Researcher: The target is a MarR family transcriptional regulator from Pseudomonadota: MDAQLRQIGLTTPQYAVLAYLKVAPGASNAVLARQAFVTPQTMQAILVTLEKSGLIKRTPHPEHGRVQQTELTRLGDQALEAASVIVADAEKRLVDAAAPLDPELVANILMRLASAMR

The starting binder is a nanobody, numbered sequentially rather than by an antibody scheme: QVQLQESGGGLVQAGGSLRLSCAASGRISDALFLGWYRQAPGKERELVATIYSGGSTGYADSVRGRFTIARDNAKNTVYLQMNSLNPEDTAVYYCNAGIRSSGGSSLEIYWGQGTQVTVSS

Predicted complex (target, then binder):
């Protein structure tokens, strides 16, 4: 997942932020941090990077002037579209690779092979 | 299958300019994204510039204002215009493209072989 997203210059946390903003434009830093299960400090670093890359823009809230609203730019929306295709393709390949086999059985076989190779 | 071939690299003095070309054997008008990456010795490959199917362009902070990505669908080529080069821009430059398969069910990602750019002080 993360390695494939890096082919368009994104990390998994960056993709998650962009994806959330598509559904909830205008989300505050605090909301984004809670949704991503990271500290506010970590989220601020992610948002600074995304803003410098031109993928998001932040504007003052019309009714709460100290609160910043975060939205996708046109570039951000196009980057998210590309990232979503990458993510969907990776998920499909994972499902197809596992489909005939029980994932728990596959894990057990791999553990047995690793033990045999000691 | 799409093959990508970079050209236009070489040795240039600091402050100079180069234009890289990436010729594709397949149609790039349908590409979801086209991009340029670079890899300096001992470093990981990093994104330099991207152009998306909708026409928006993105740049690494270190090259913004100096580099411009563009595509020419008639020539099936993507370009990277590099101005105001400095020694830190020395790297092997790679192009890539993400193109949906003919069935539309998967994404095919292609990379070029790379072209060396060396900026002398």
């Amino acid at each position: 997942m993360d390695a494939q997203l890096r082919q368009i210059g994104l990390t998994t946390p960056q993709y998650a932020v962009l994806a959330y903003l598509k559904v909830a434009p205008g989300a505050s830093n605090a909301v984004l941090a809670r949704q991503a299960f990271v500290t506010p400090q970590t989220m601020q670093a992610i948002l600074v990077t995304l803003e410098k890359s031109g993928l998001i823009k932040r504007t003052p809230h019309p009714e709460h002037g100290r609160v910043q609203q975060t939205e996708l730019t046109r570039l951000g929306d196009q980057a998210l579209e590309a990232a979503s295709v990458i993510v969907a393709d990776a998920e499909k390949r994972l499902v197809d690779a596992a489909a005939p086999l029980d994932p728990e059985l596959v894990a057990n076989i791999l553990m047995r092979l690793a033990s045999a190779m000691r | 299958q799409v093959q990508l071939q970079e050209s236009g690299g070489g040795l240039v003095q600091a402050g100079g300019s180069l234009r890289l070309s990436c010729a594709a054997s397949g149609r790039i008008s349908d590409a979801l994204f086209l991009g340029w990456y670079r890899q300096a010795p001992g470093k990981e490959r990093e994104l330099v510039a991207t152009i998306y199917s909708g026409g928006s362009t993105g740049y690494a902070d270190s090259v913004r204002g100096r580099f411009t990505i563009a595509r020419d669908n008639a020539k099936n080529t993507v370009y990277l215009q590099m101005n105001s080069l400095n020694p830190e821009d020395t790297a092997v430059y790679y192009c890539n493209a993400g193109i949906r398969s003919s069935g539309g069910s998967s994404l095919e990602i292609y990379w070029g072989q790379g072209t060396q750019v060396t900026v002398s002080s």

How does it sit?

Modeller: Every structure and binding outcome here is a computed prediction, not a measurement. The nanobody covers two neighbouring patches. Its framework Y37 hydrogen-bonds to the target backbone from R6 to G9, while F33, L47, N96, I109 and W111 gather around target Q7, I8 and G9. Its CDR loops also meet a helix, with Y52 against target L75, Q78, A79 and A82, S56 bonding to Q78, and L32 and L107 near V85.

Researcher: How would you characterise the impact of N96H on the bound state?

Modeller: It is predicted to be stabilised, so this candidate becomes the running best. In CDR3, N96 hydrogen-bonds to the backbone of target Q7, which histidine only grazes. However, binder F33 gains contact with target Q7 and I86, and binder L47 with I8. That extra packing may outweigh the lost bond.

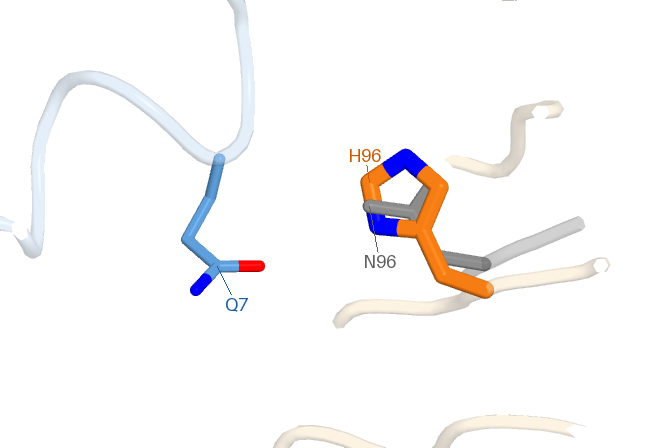
N96H beside target Q7, with the old side chain gray, the new one orange and target residues blue. Each close-up shows one of several predicted models, with close polar atoms joined by dashes; the description keeps to bonds found in a majority of the models.

Researcher: Is predicted binding better after L32M, or not?

Modeller: No, it's worse, so L32 stays. In CDR1, the longer methionine keeps leucine's contacts with target A82 and V85 and reaches E81. Other contacts appear too, but the packing just gained by binder F33 and L47 disappears, which may be the greater cost.

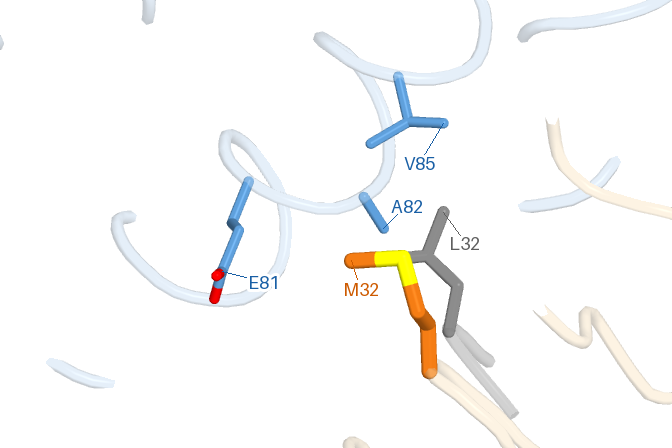
L32M with target E81, A82 and V85.

Researcher: What happens to binding if we go with G55L and R100Q?

Modeller: It is expected to weaken, and neither is kept. Binder position 55, in CDR2, retains its backbone bond to target Q78, and position 100, in CDR3, still rests on V85. The contacts don't explain the drop, and neither change can be singled out.

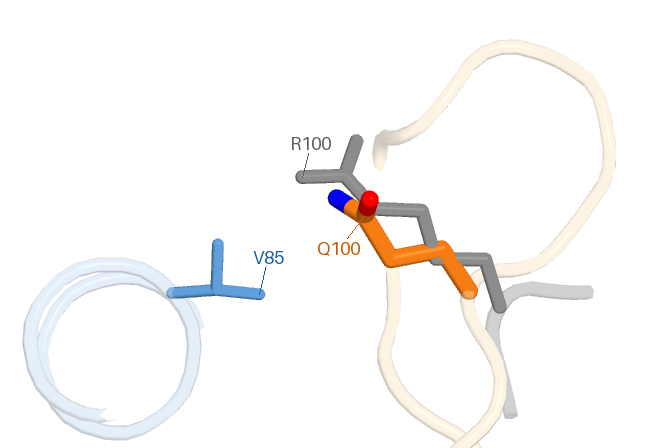
R100Q with target V85.

Researcher: Where does a candidate with L32M and F33L land relative to the running best?

Modeller: Above it in the predictions, and both carry forward. M32 again reaches target E81, while the smaller L33 keeps I8 but gives up Q7 and I86. The framework contacts shift: binder Y37 trades a backbone bond at target R6 for one at G9, and W111 bonds to Q7. Since L32M alone fares worse, F33L seems to make the difference, perhaps by letting the surfaces settle together, though it may need M32 beside it.

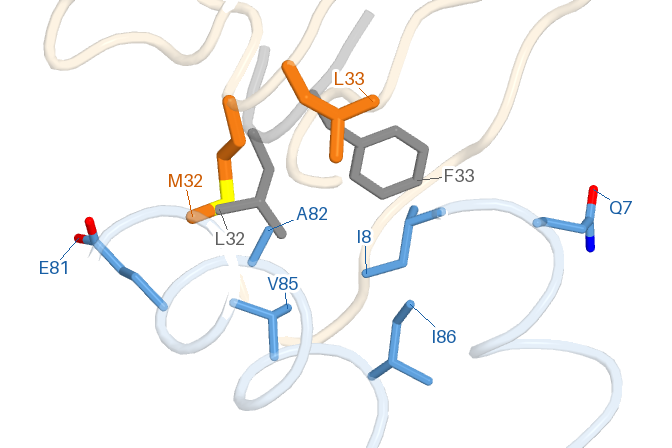
L32M and F33L with target Q7, I8, E81, A82, V85 and I86.

Researcher: Does pairing G54S with S106N help or hurt?

Modeller: It hurts predicted binding, so both are dropped. In CDR2, G54's backbone bond to target R74 gives way to a serine bond to Q78, and binder S56 loses both its bonds to Q78. In CDR3, N106 touches target D89 as serine does. Competition for Q78 is plausible, but this candidate doesn't separate the changes.

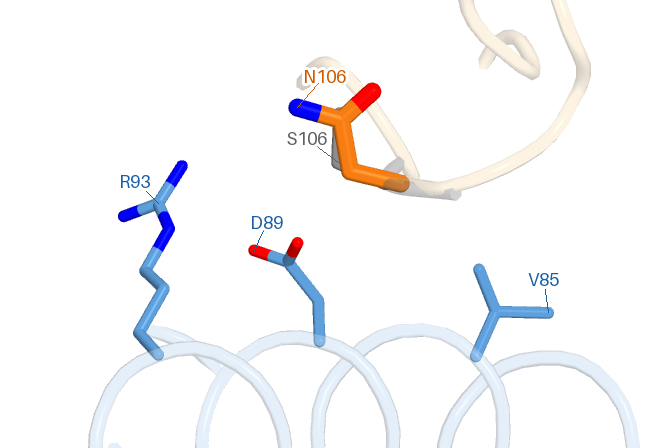
S106N with target V85, D89 and R93.

Researcher: Could S56G weaken the interaction with the target?

Modeller: Yes, the model has it much weaker, so serine stays. Glycine keeps the backbone bond to target Q78 but has no side chain to bond with Q78 or lean on L75. Binder W111 also loses its bond to target Q7. The small hydroxyl side chain appears to help anchor CDR2.

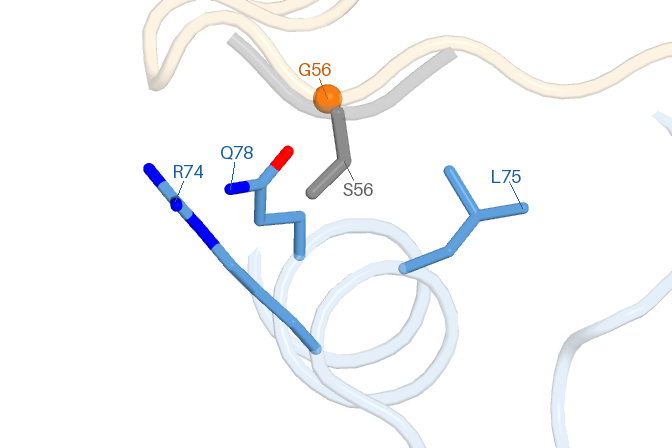
S56G with target R74, L75 and Q78.

Researcher: What does L107F do to the bound state?

Modeller: It is strongly destabilised in the prediction, and we keep leucine. This CDR3 residue lies against target V85 and I86. Phenylalanine adds I8 and A82, while binder S106 loses target D89. The rigid ring may crowd this hydrophobic patch, so touching more residues need not mean fitting better.

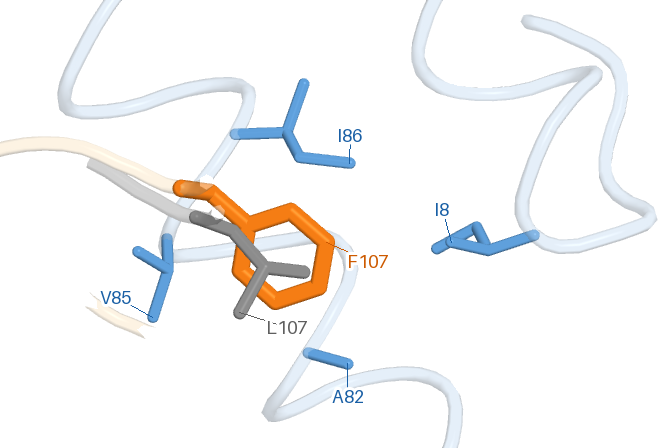
L107F with target I8, A82, V85 and I86.

Researcher: Is binding better after Y52F?

Modeller: No, it is computed to be worse, and Y52 stays. Both rings lie against target L75, Q78 and A79. Only the hydroxyl is removed, so it seems to matter, though the contacts don't show why.

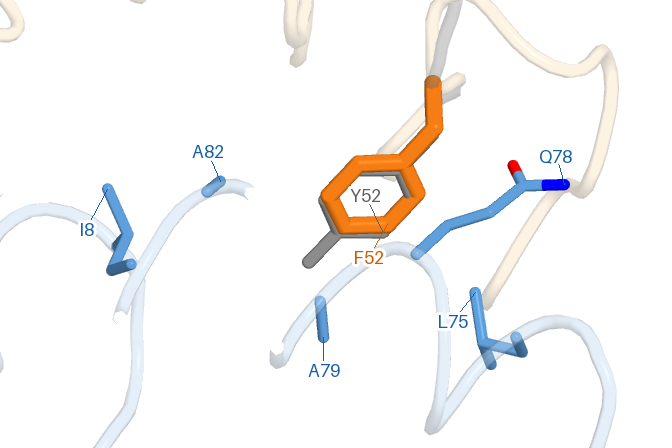
Y52F with target I8, L75, Q78, A79 and A82.

Researcher: What happens if we go with Y52W?

Modeller: Predicted binding gets much weaker, and the change is discarded. The model can't place this candidate reliably, so there are no new contacts to read. Tryptophan's double ring may be too large for tyrosine's place on the helix.

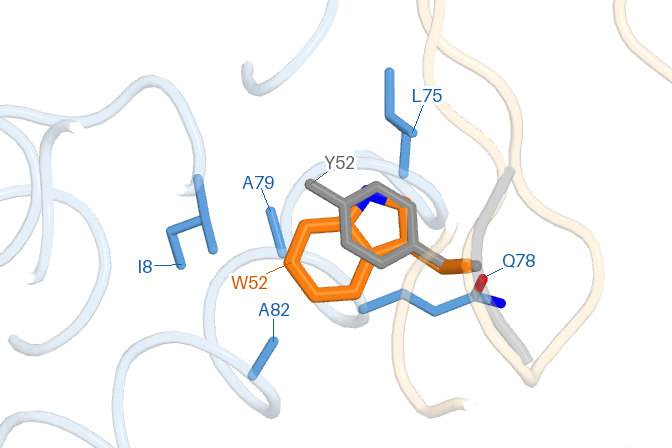
Y52W laid onto the earlier design's pose, with target I8, L75, Q78, A79 and A82.

Researcher: Where does Y52D land against the running best?

Modeller: Far below it in the predictions, with no trustworthy pose, so it isn't kept. Aspartate is short and charged, probably a poor substitute for a ring covering the nonpolar target L75 and A79.

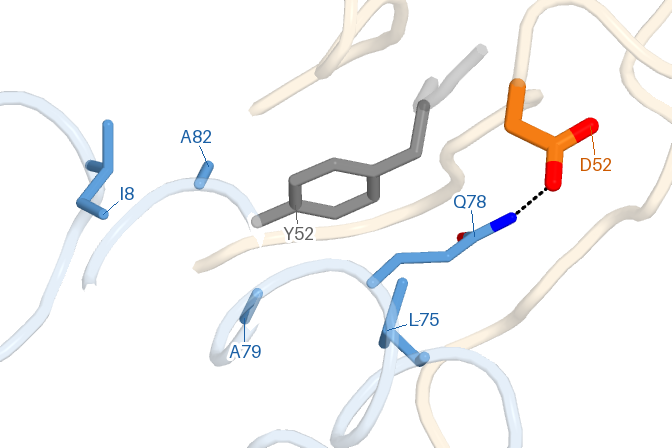
Y52D with target I8, L75, Q78, A79 and A82.

Researcher: Does G55I help or hurt?

Modeller: It hurts badly, by the model's estimate, and glycine stays. G55 now only brushes target Q78, and the isoleucine candidate's placement is uncertain. Glycine allows backbone angles that other residues resist, so it may shape the CDR2 turn. That would also fit the earlier candidate containing G55L.

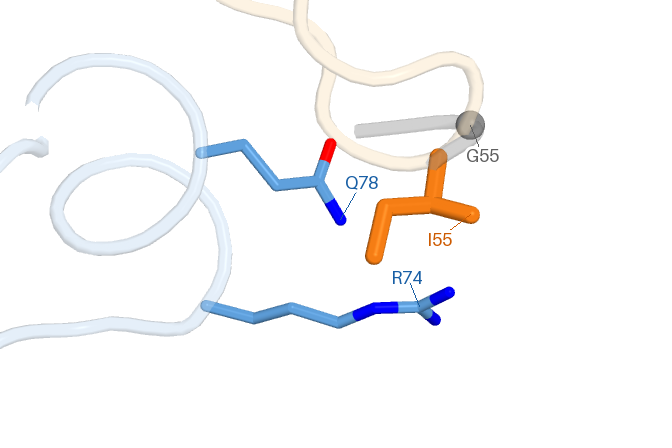
G55I laid onto the earlier design's pose, with target R74 and Q78.

Researcher: Could S106R weaken the interaction?

Modeller: Unlikely; it is expected to stay similar, and the running best keeps serine. Both residues touch target D89. Arginine could in principle pair with that acid, but no salt bridge appears.

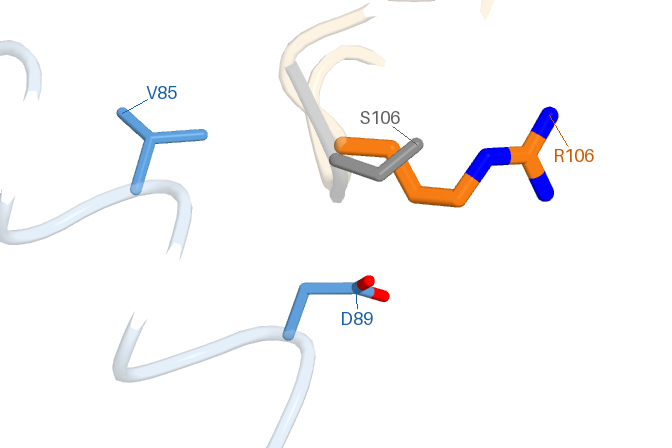
S106R with target V85 and D89.

Researcher: How would you characterise the impact of Y52I with I109Y?

Modeller: The modelled bound state is greatly destabilised, and neither carries forward. Binder Y52 loses the ring that covers target L75, Q78 and A79, while CDR3 gains a ring where I109 meets target Q7. No dependable pose emerges. The other changes at 52 make Y52I suspect, but I109Y could contribute.

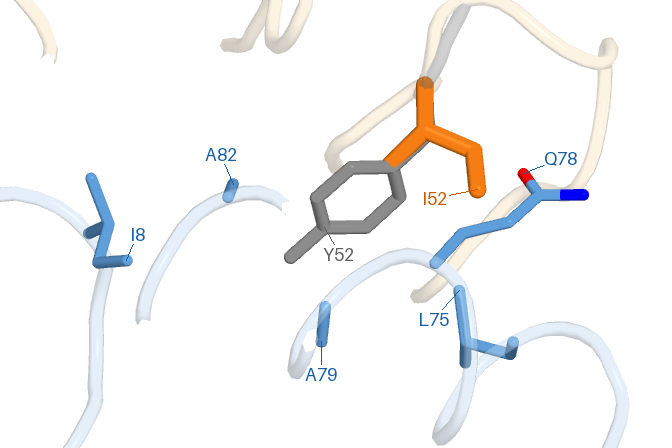
Y52I laid onto the earlier design's pose, with target I8, L75, Q78, A79 and A82.

Researcher: Is predicted binding better after H96N, or not?

Modeller: Better, yes, and this becomes the running best. Histidine hardly reaches target Q7, whereas asparagine's amide restores the bond to its backbone. This reverses the first change, whose benefit may have depended on packing by binder F33, since replaced. A residue's value can shift with its neighbours.

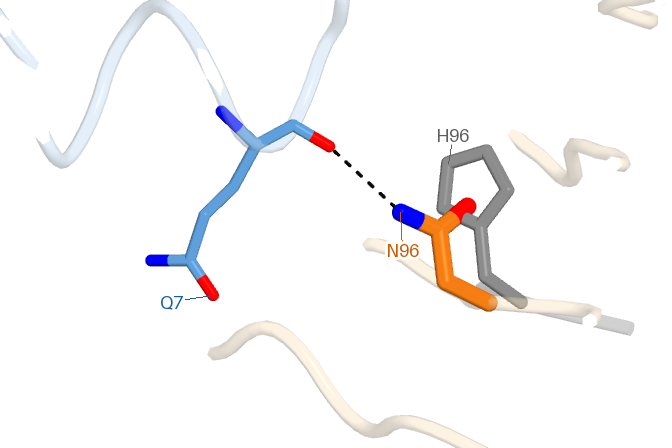
H96N with target Q7.

Researcher: What happens to binding with S56W?

Modeller: It is predicted to fall sharply, so S56 remains. Serine touches target L75 and bonds twice to Q78, while tryptophan yields no credible pose. With glycine also faring poorly, the site seems to need a side chain, but a small polar one.

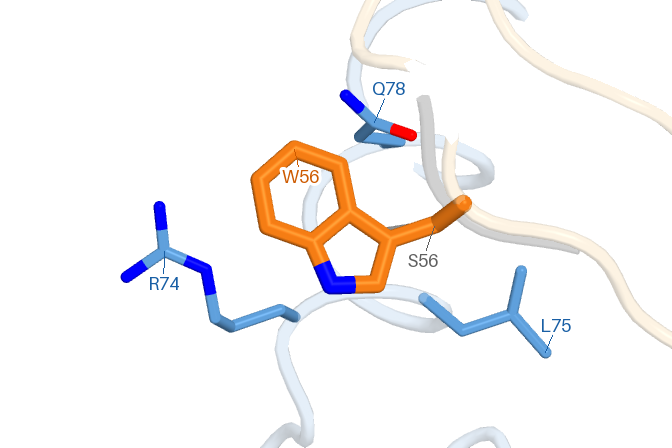
S56W with target R74, L75 and Q78.

Researcher: Where does L107Y land relative to the running best?

Modeller: Far below it, as computed, and it is set aside. Leucine sits against target A82, V85 and I86, but the tyrosine candidate can't be placed with confidence. As with phenylalanine, an aromatic ring may fit this patch poorly.

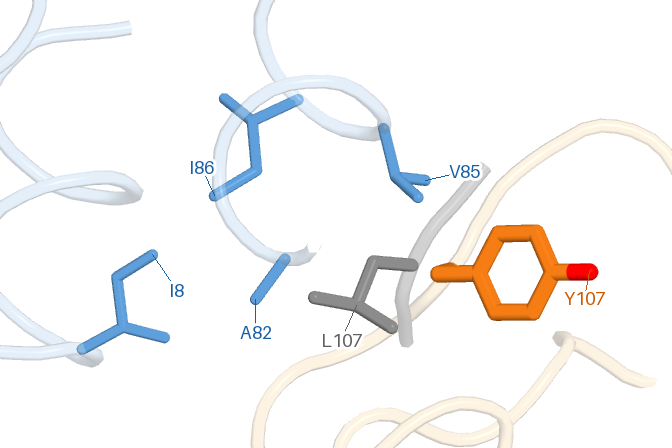
L107Y with target I8, A82, V85 and I86.

Researcher: Which design is best overall?

Modeller: The one differing from the start only by L32M and F33L. It is predicted to bind far better, with moderate confidence in the interface. Its sequence is: QVQLQESGGGLVQAGGSLRLSCAASGRISDAMLLGWYRQAPGKERELVATIYSGGSTGYADSVRGRFTIARDNAKNTVYLQMNSLNPEDTAVYYCNAGIRSSGGSSLEIYWGQGTQVTVSS

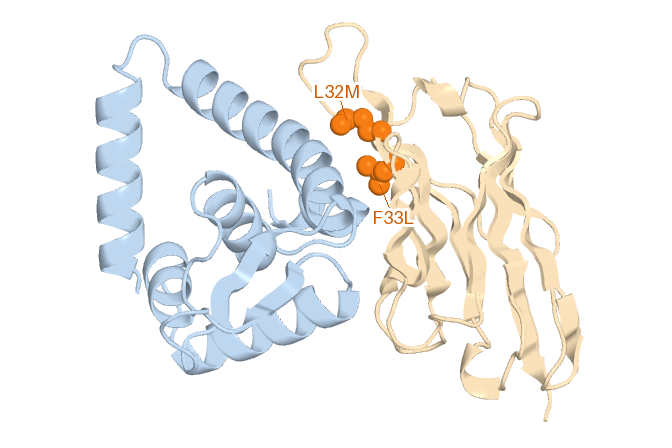
The whole final complex, with the target pale blue, the binder pale orange and side chains that differ from the start as orange spheres.

Researcher: What does this target want from a binder?

Modeller: On the helix, the predictions favor tyrosine at binder 52 over target L75, Q78 and A79, serine at 56 bonding to Q78, and leucine at 107 against A82, V85 and I86. They favor M32 reaching target E81 when paired with L33 on I8, and in that setting N96 bonding to the Q7 backbone. Binder Y37, L47, I109 and W111 complete the hold on target Q7 to G9, and R64 bonds to the K52 backbone, though none is varied alone. Binder 106 tolerates serine or arginine.

The predictions favor keeping glycine at binder 55 and, less certainly, 54. They argue against aromatic rings at 107, either bulk or no side chain at 56, and replacing Y52, even with a close relative.